The starting design was a 67-residue minibinder for a nucleotidyltransferase domain-containing protein from Cytophagia, and it could not be placed on that target with confidence. All structures and binding effects described here were computed, not measured.

Target sequence: MTDVQAIIELAKDKLVAVYHPLAIYLFGSYAWGEPNKYSDLDFMIIVNDEDELERPESYRGYEALFGLKMATDLLINRKSDFIKRSLHRSTLHYKIYKEGIKLYGDI

Starting binder sequence: GPPRKPVRFSVTEENLDDGSAKERSVTVEVPADASPEEILALLREWLEEEGVVDDPNIRVRFRIEVQ

In silico complex, binder last:
Amino acid sequence: MTDVQAIIELAKDKLVAVYHPLAIYLFGSYAWGEPNKYSDLDFMIIVNDEDELERPESYRGYEALFGLKMATDLLINRKSDFIKRSLHRSTLHYKIYKEGIKLYGDI
Amino acid sequence: GPPRKPVRFSVTEENLDDGSAKERSVTVEVPADASPEEILALLREWLEEEGVVDDPNIRVRFRIEVQ
């Protein structure tokens, strides 16, 4: 397991504990591109439509990941919003659904 | 008093459809021995004052820079 892979796994576990999500995808350069030393880890976290989310919904994720050795970007979507946007070929959500790396769960 | 250090908070809101983005930041002075929890509490307070957009089409990115 590479150092980056270990960091990804740790982040995923922490995000699962925070959000109790339906699924988590890794996207961006670490999923489909050429990452460099400045590249963030990009996570899409998909939650139940009925979940109560504090504003901003990404804050608790950033809090849980504070001090991680790599910078992270967090995107949280309710399932219905993610699916709706993923139907359109021009969206990031489409690309995440088709080309993202599923780290956790299923939708 | 005890030594202090600057901490910079940044929030970026990016529109996922067109890639446009808006960044806001603040620098606060904290005790040099401030805990991660104390720093995060200050971030939460600042974000409440700023009013971050709750829109699934807007990616909200946070950055904390401790000197």

Each mutant was made from the incumbent, the best binder so far, and compared with it. The first carried Phe62→Gly in the binder's third strand, where the old residue had no assignable partner. As a result, predicted affinity was lost. The pose remained uncertain, so contacts offered no explanation.

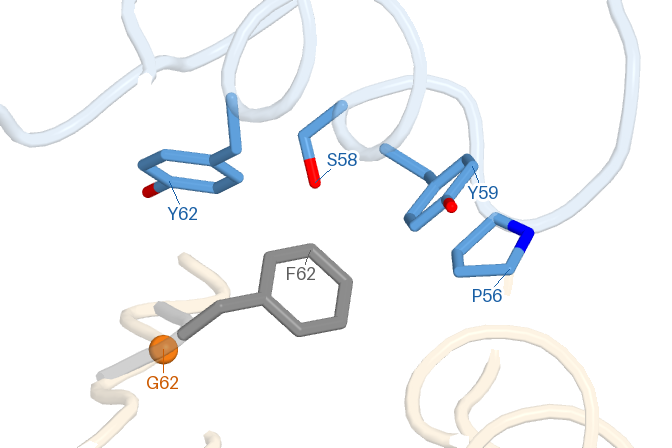
Phe62→Gly with target Pro56, Ser58, Tyr59 and Tyr62; close-ups show the old side chain in gray, the new in orange and target residues in blue. The close-ups each come from a single predicted structure, whose polar contacts are dashed; the text follows the consensus of the predictions, so the two can differ.

Ala41→Asp + Arg59→Lys altered the first helix and third strand, again at positions without known partners. Once both were in the sequence, predicted affinity was about unchanged. No reliable pose emerged, and the incumbent stayed.

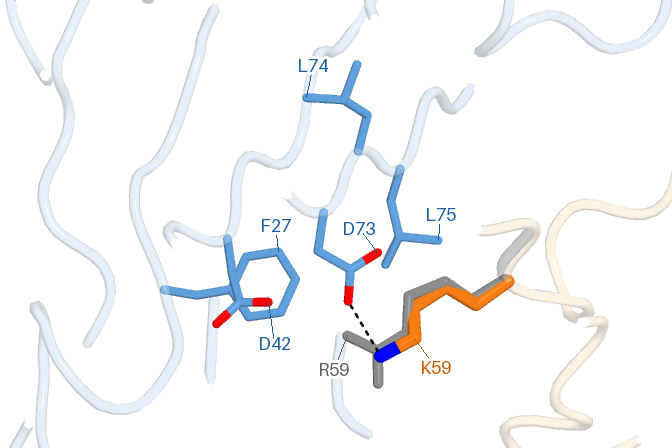
Arg59→Lys with target Phe27, Asp42, Asp73, Leu74 and Leu75.

Leu40→Ser + Arg61→Tyr changed another helix and strand pair in the unplaced binder. This mutant was predicted to bind more loosely than the incumbent. It too lacked a dependable pose, and the two effects could not be separated.

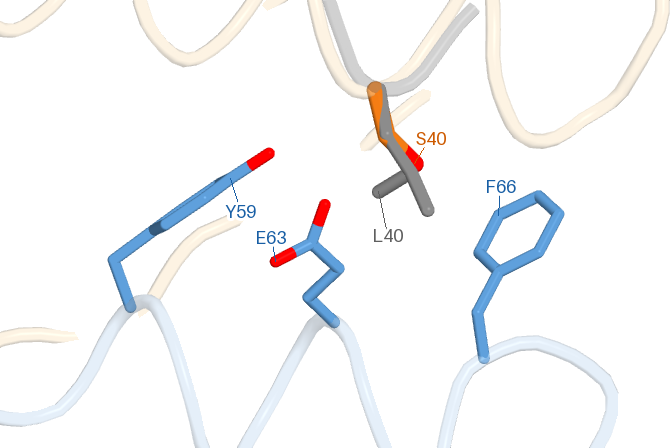
Leu40→Ser with target Tyr59, Glu63 and Phe66.

Leu40→Val changed that helical leucine alone. Predicted binding was diminished, with placement still unresolved. Valine is shorter and favors helices less than leucine does, and either property may have mattered.

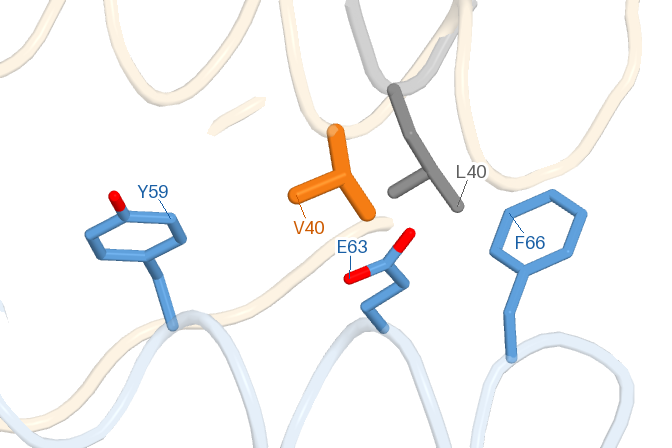
Leu40→Val with target Tyr59, Glu63 and Phe66.

Leu43→Met exchanged another helical leucine with no established contacts. The replacement was predicted to be affinity-enhancing and was kept. The binder now had a credible pose, with Met43 grazing target Tyr59 and Tyr62. A flexible, unbranched side chain may have fitted more easily beside these rings.

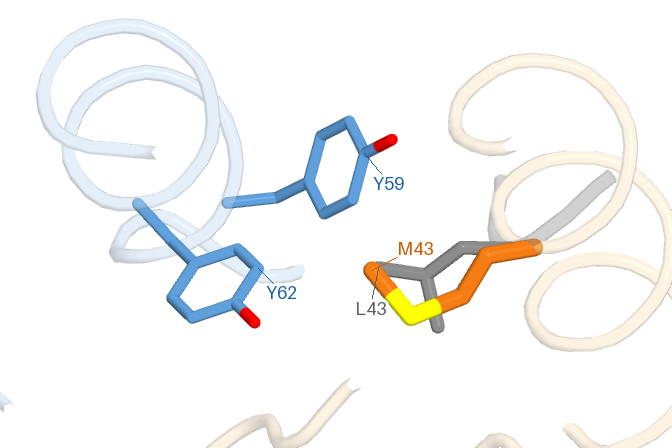
Leu43→Met with target Tyr59 and Tyr62.

Val60→Leu replaced a third-strand residue that lay against target Pro56 and made a backbone hydrogen bond to target Ser58. The predicted outcome was a large gain of affinity, and the mutant became the incumbent. Leu60 only brushed target Pro56, Ser58 and Leu74, but binder Leu40 and Arg44 gained packing on target Tyr62 and Tyr59, respectively. Binder Asp54 traded its salt bridge with target Arg55 for a hydrogen bond to the backbone of target Glu57, and binder Phe62 left target Pro56. The benefit probably came from this broader reseating.

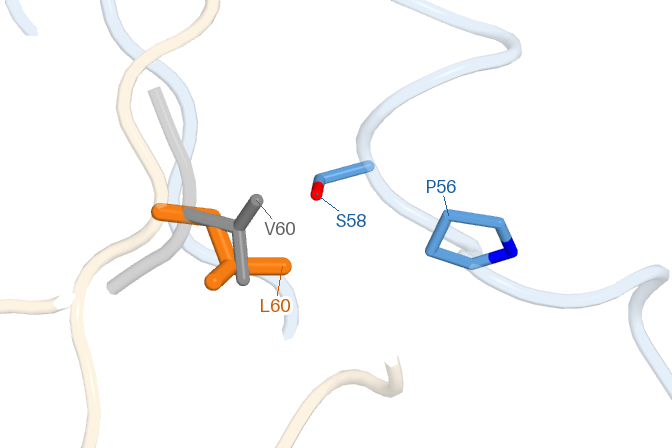
Val60→Leu with target Pro56 and Ser58.

Leu47→Glu + Pro56→Arg replaced a helical leucine resting on target Pro56 and Tyr59 and a loop proline resting on target Asp81. Much predicted affinity was lost as a result, along with any reliable pose. A charge on a nonpolar patch or a less rigid loop could have been responsible.

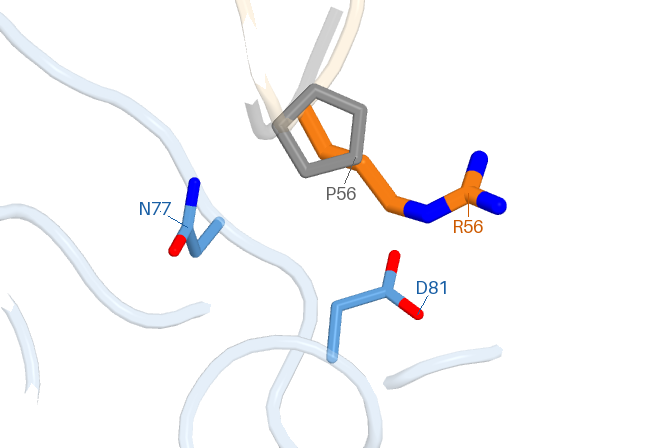
Pro56→Arg with target Asn77 and Asp81.

Leu47→Phe changed only the leucine against target Pro56 and Tyr59. With it in the sequence, predicted affinity was far lower, and the binder could no longer be placed. Because phenylalanine is also hydrophobic, the site appeared to depend on leucine's size and shape.

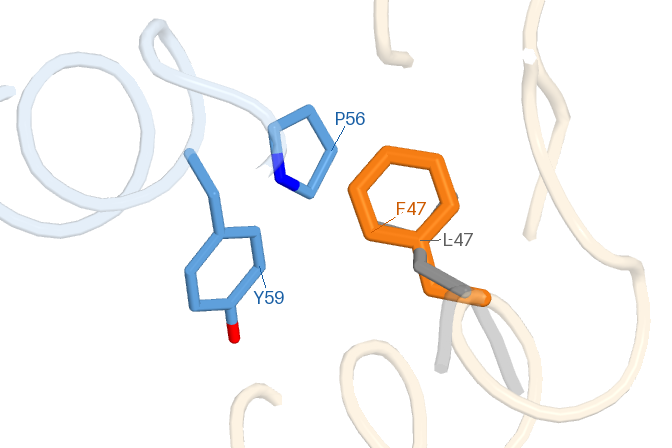
Leu47→Phe with target Pro56 and Tyr59.

Leu16→Ala shortened a loop residue that packed against target Leu75 and Leu92. The mutant was predicted to bind far more loosely, and its pose was uncertain. A methyl group was presumably too small to cover this hydrophobic patch.

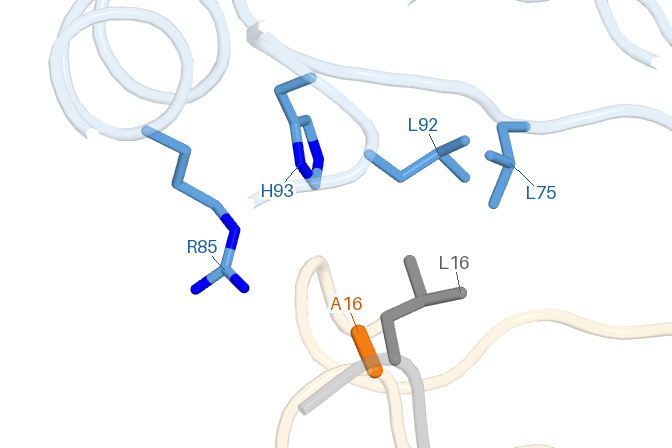
Leu16→Ala, laid onto the earlier design's pose, with target Leu75, Arg85, Leu92 and His93.

Leu47→Tyr + Arg61→Asp altered the contact with target Pro56 and Tyr59 and a strand arginine salt-bridged to target Asp73. Predicted binding was greatly diminished, and no trustworthy pose remained. Tyrosine may have fitted as poorly as phenylalanine, while aspartate would be expected to repel target Asp73; neither effect was isolated.

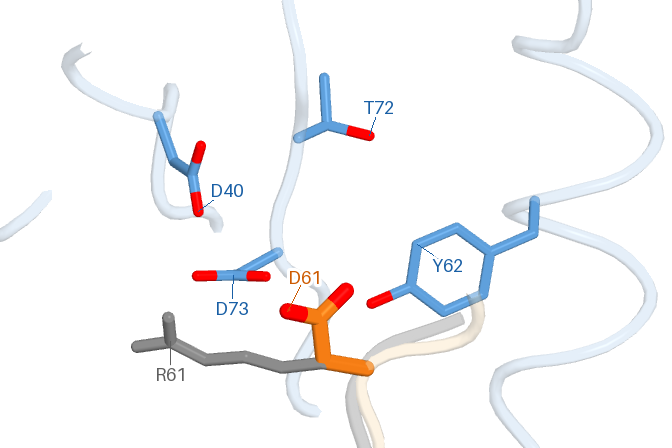
Arg61→Asp with target Asp40, Tyr62, Thr72 and Asp73.

Glu45→Gln + Ile58→Leu involved a helical residue with no persistent target contact and a strand residue that skimmed target Leu75. The pair was predicted to enhance affinity and was carried forward. Both positions kept their marginal roles, and binder Leu16 stopped packing on target Leu75, so the contacts did not explain the gain.

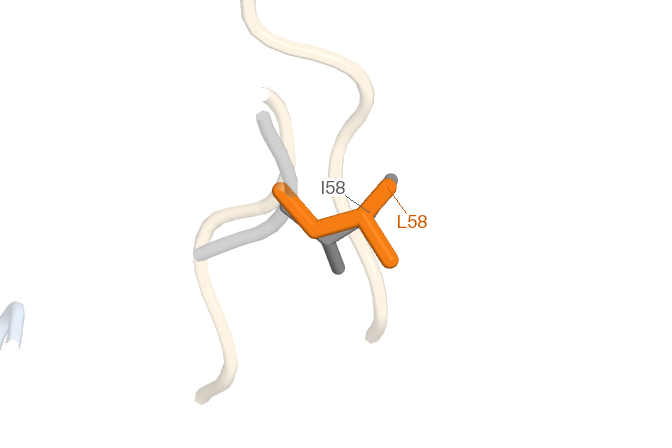
Ile58→Leu, with no target residue close enough to be drawn.

Val52→Leu enlarged a loop residue lying against target Pro56. The predicted outcome was a large loss of affinity. Leu52 kept that contact, but binder Asp54 lost its packing on target Ser58, and binder Pro56 its backbone hydrogen bond to target His93. Binder Leu16 regained target Leu75 and binder Asn57 bonded to target Arg85, suggesting that the extra bulk had shifted the interface.

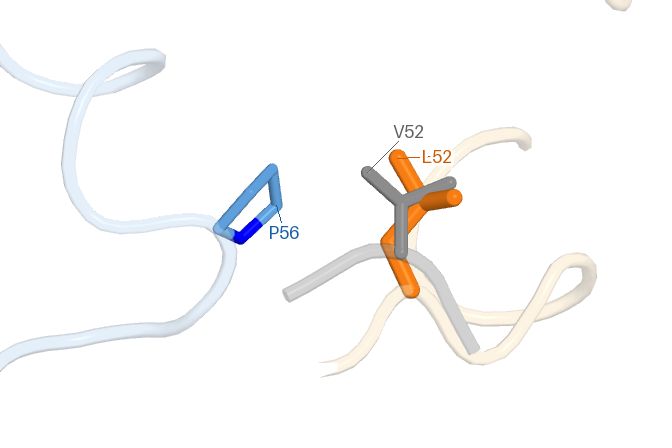
Val52→Leu with target Pro56.

Leu16→Met + Val52→Phe replaced two loop residues, the first lightly touching target Arg85, Leu92 and His93, the second resting on target Pro56. In consequence, predicted affinity fell sharply. Met16 packed on target Leu75 and Leu92, and Phe52 on target Pro56. Despite new contacts elsewhere, the bond to target His93 vanished again and binder Ile64 left target Phe66. The resemblance to Val52→Leu hinted at crowding, although Met16 could also have contributed.

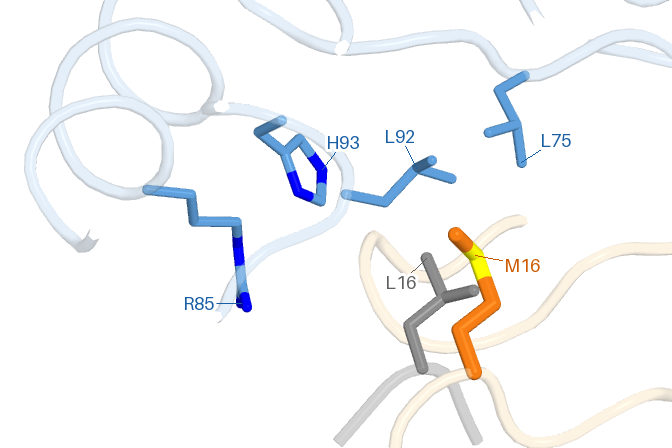
Leu16→Met with target Leu75, Arg85, Leu92 and His93.

Arg59→Leu + Ile64→Leu changed two third-strand residues. The arginine lay across target Phe27 and Leu75 and paired with target Asp42, while the isoleucine packed on target Tyr62 and Phe66. Once both were replaced, predicted affinity was much lower. Leu59 contacted target Asp73 and Leu75 but could form no salt bridge, and Leu64 scarcely reached target Phe66. Both losses plausibly mattered.

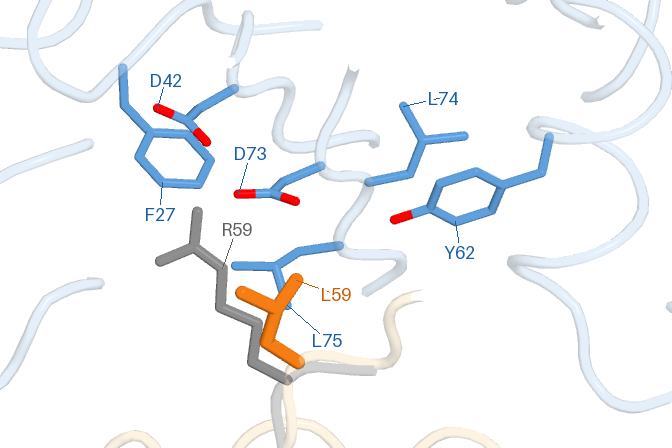
Arg59→Leu with target Phe27, Asp42, Tyr62, Asp73, Leu74 and Leu75.

Met43→Ile + Ile64→Gln altered the helical contact with target Tyr59 and the strand contact with target Tyr62 and Phe66. Binding was predicted to be far looser than the incumbent's, and the pose became unreliable. Either a branched residue in the helix or a polar amide against the aromatic rings could have been the cause.

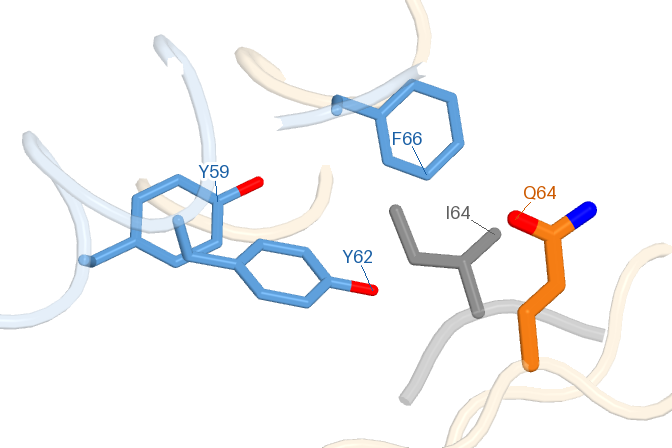
Ile64→Gln, laid onto the earlier design's pose, with target Tyr59, Tyr62 and Phe66.

Leu40→Phe + Met43→Phe put two rings on the helix. Leu40 had packed on target Tyr62, Glu63 and Phe66 and made a backbone hydrogen bond to target Tyr59, on which Met43 also rested. Predicted binding was diminished. Phe40 lost target Tyr62 as Phe43 gained it, and binder Arg59 parted from target Phe27 and Asp42. The added bulk may have displaced the neighboring strand.

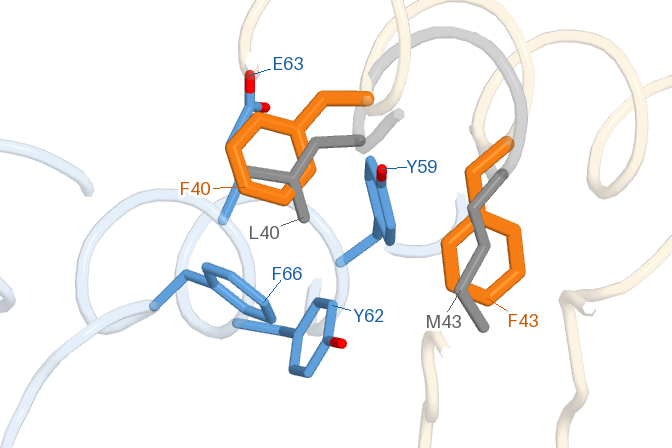
Leu40→Phe + Met43→Phe with target Tyr59, Tyr62, Glu63 and Phe66.

Arg44→Leu replaced a helical residue that packed on target Tyr59 and formed salt bridges with target Glu54 and Glu63, while lying near the like charge of target Arg60. The replacement was predicted to be strongly affinity-reducing. Leu44 packed on target Tyr59 and Arg60, and binder Leu40 lost target Tyr62. These charged surroundings seemed to suit a purely nonpolar side chain poorly.

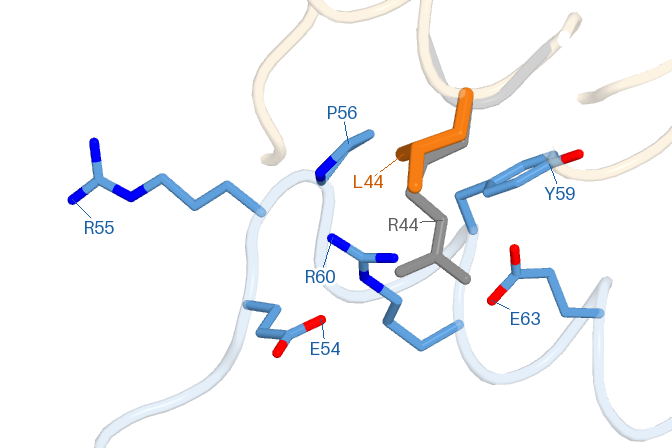
Arg44→Leu with target Glu54, Arg55, Pro56, Tyr59, Arg60 and Glu63.

Arg44→Asn + Asp55→Gly changed the same arginine and a loop aspartate that had no lasting target contact. The predicted outcome was a gain of affinity, and both replacements were kept. Asn44 still packed on target Tyr59 and hydrogen-bonded to target Arg60, while Gly55 grazed target Asn77. The salt bridges were thus dispensable here, perhaps because a neutral amide turned repulsion into a polar contact. Glycine may also have eased the loop's geometry, so neither could be credited alone.

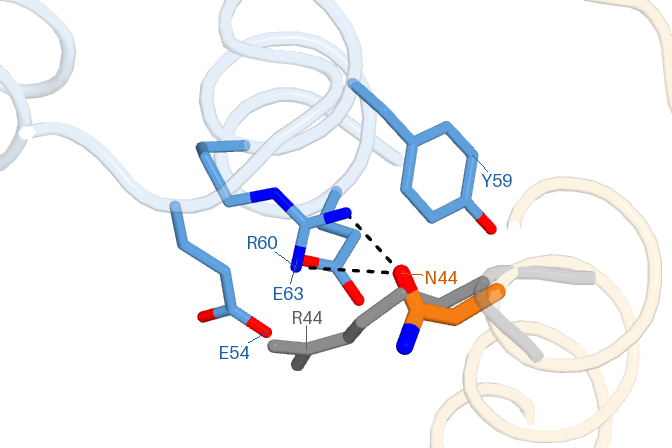
Arg44→Asn with target Glu54, Tyr59, Arg60 and Glu63.

Asp54→Glu + Phe62→Lys replaced a loop residue hydrogen-bonded to target Glu57 and Ser58 and a strand ring packed on target Ser58, Tyr59 and Tyr62. As a result, predicted affinity dropped steeply. Glu54 preserved the hydrogen bonds. Lys62 bonded to target Ser58 and touched target Tyr62, but it lost target Tyr59, as did binder Met43. Disrupted aromatic packing was a likely cause, although the longer acid could have shared responsibility.

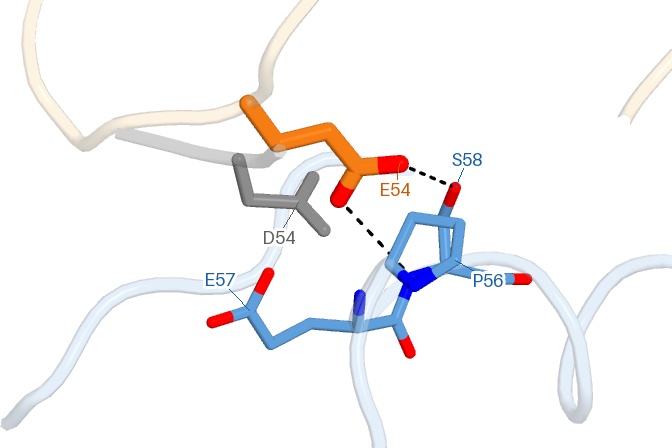
Asp54→Glu with target Pro56, Glu57 and Ser58.

The best design carried Leu43→Met + Arg44→Asn + Glu45→Gln + Asp55→Gly + Ile58→Leu + Val60→Leu. It had a confidently modelled interface and was predicted to bind far better than the starting design.

Final binder sequence: GPPRKPVRFSVTEENLDDGSAKERSVTVEVPADASPEEILALMNQWLEEEGVVDGPNLRLRFRIEVQ

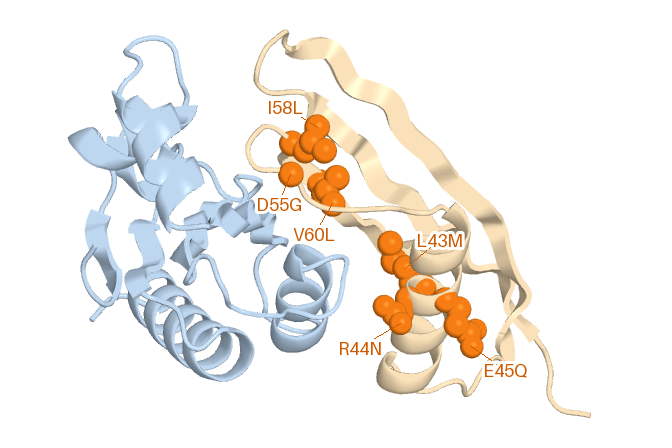
The final complex, with the target pale blue, the binder pale orange and side chains differing from the start as orange spheres.

Overall, the predictions favored closely fitted nonpolar side chains over target Pro56, Tyr59, Tyr62 and Phe66, supplied by binder Leu40, Met43, Leu47, Phe62 and Ile64. They also favored leucine at binder position 60, a compact valine at 52, and Leu16 against target Leu92. Around this core, the preferred design set binder Arg59, Arg61 and Arg63 against target Asp42, Asp73 and Asp40, and binder Asp17 against target Arg85. It also placed a neutral, polar Asn44 beside target Arg60 and kept the hydrogen bonds from binder Asp54 to target Glu57 and Ser58 and from binder Pro56 to target His93.

The predictions disfavored an aromatic ring at binder position 47, extra bulk at 52, alanine at 16, valine at 40 and leucine at 44. On the weaker evidence of paired replacements, they also disfavored rings at both 40 and 43, polar residues at 62 or 64, and loss of positive charge at 59 or 61.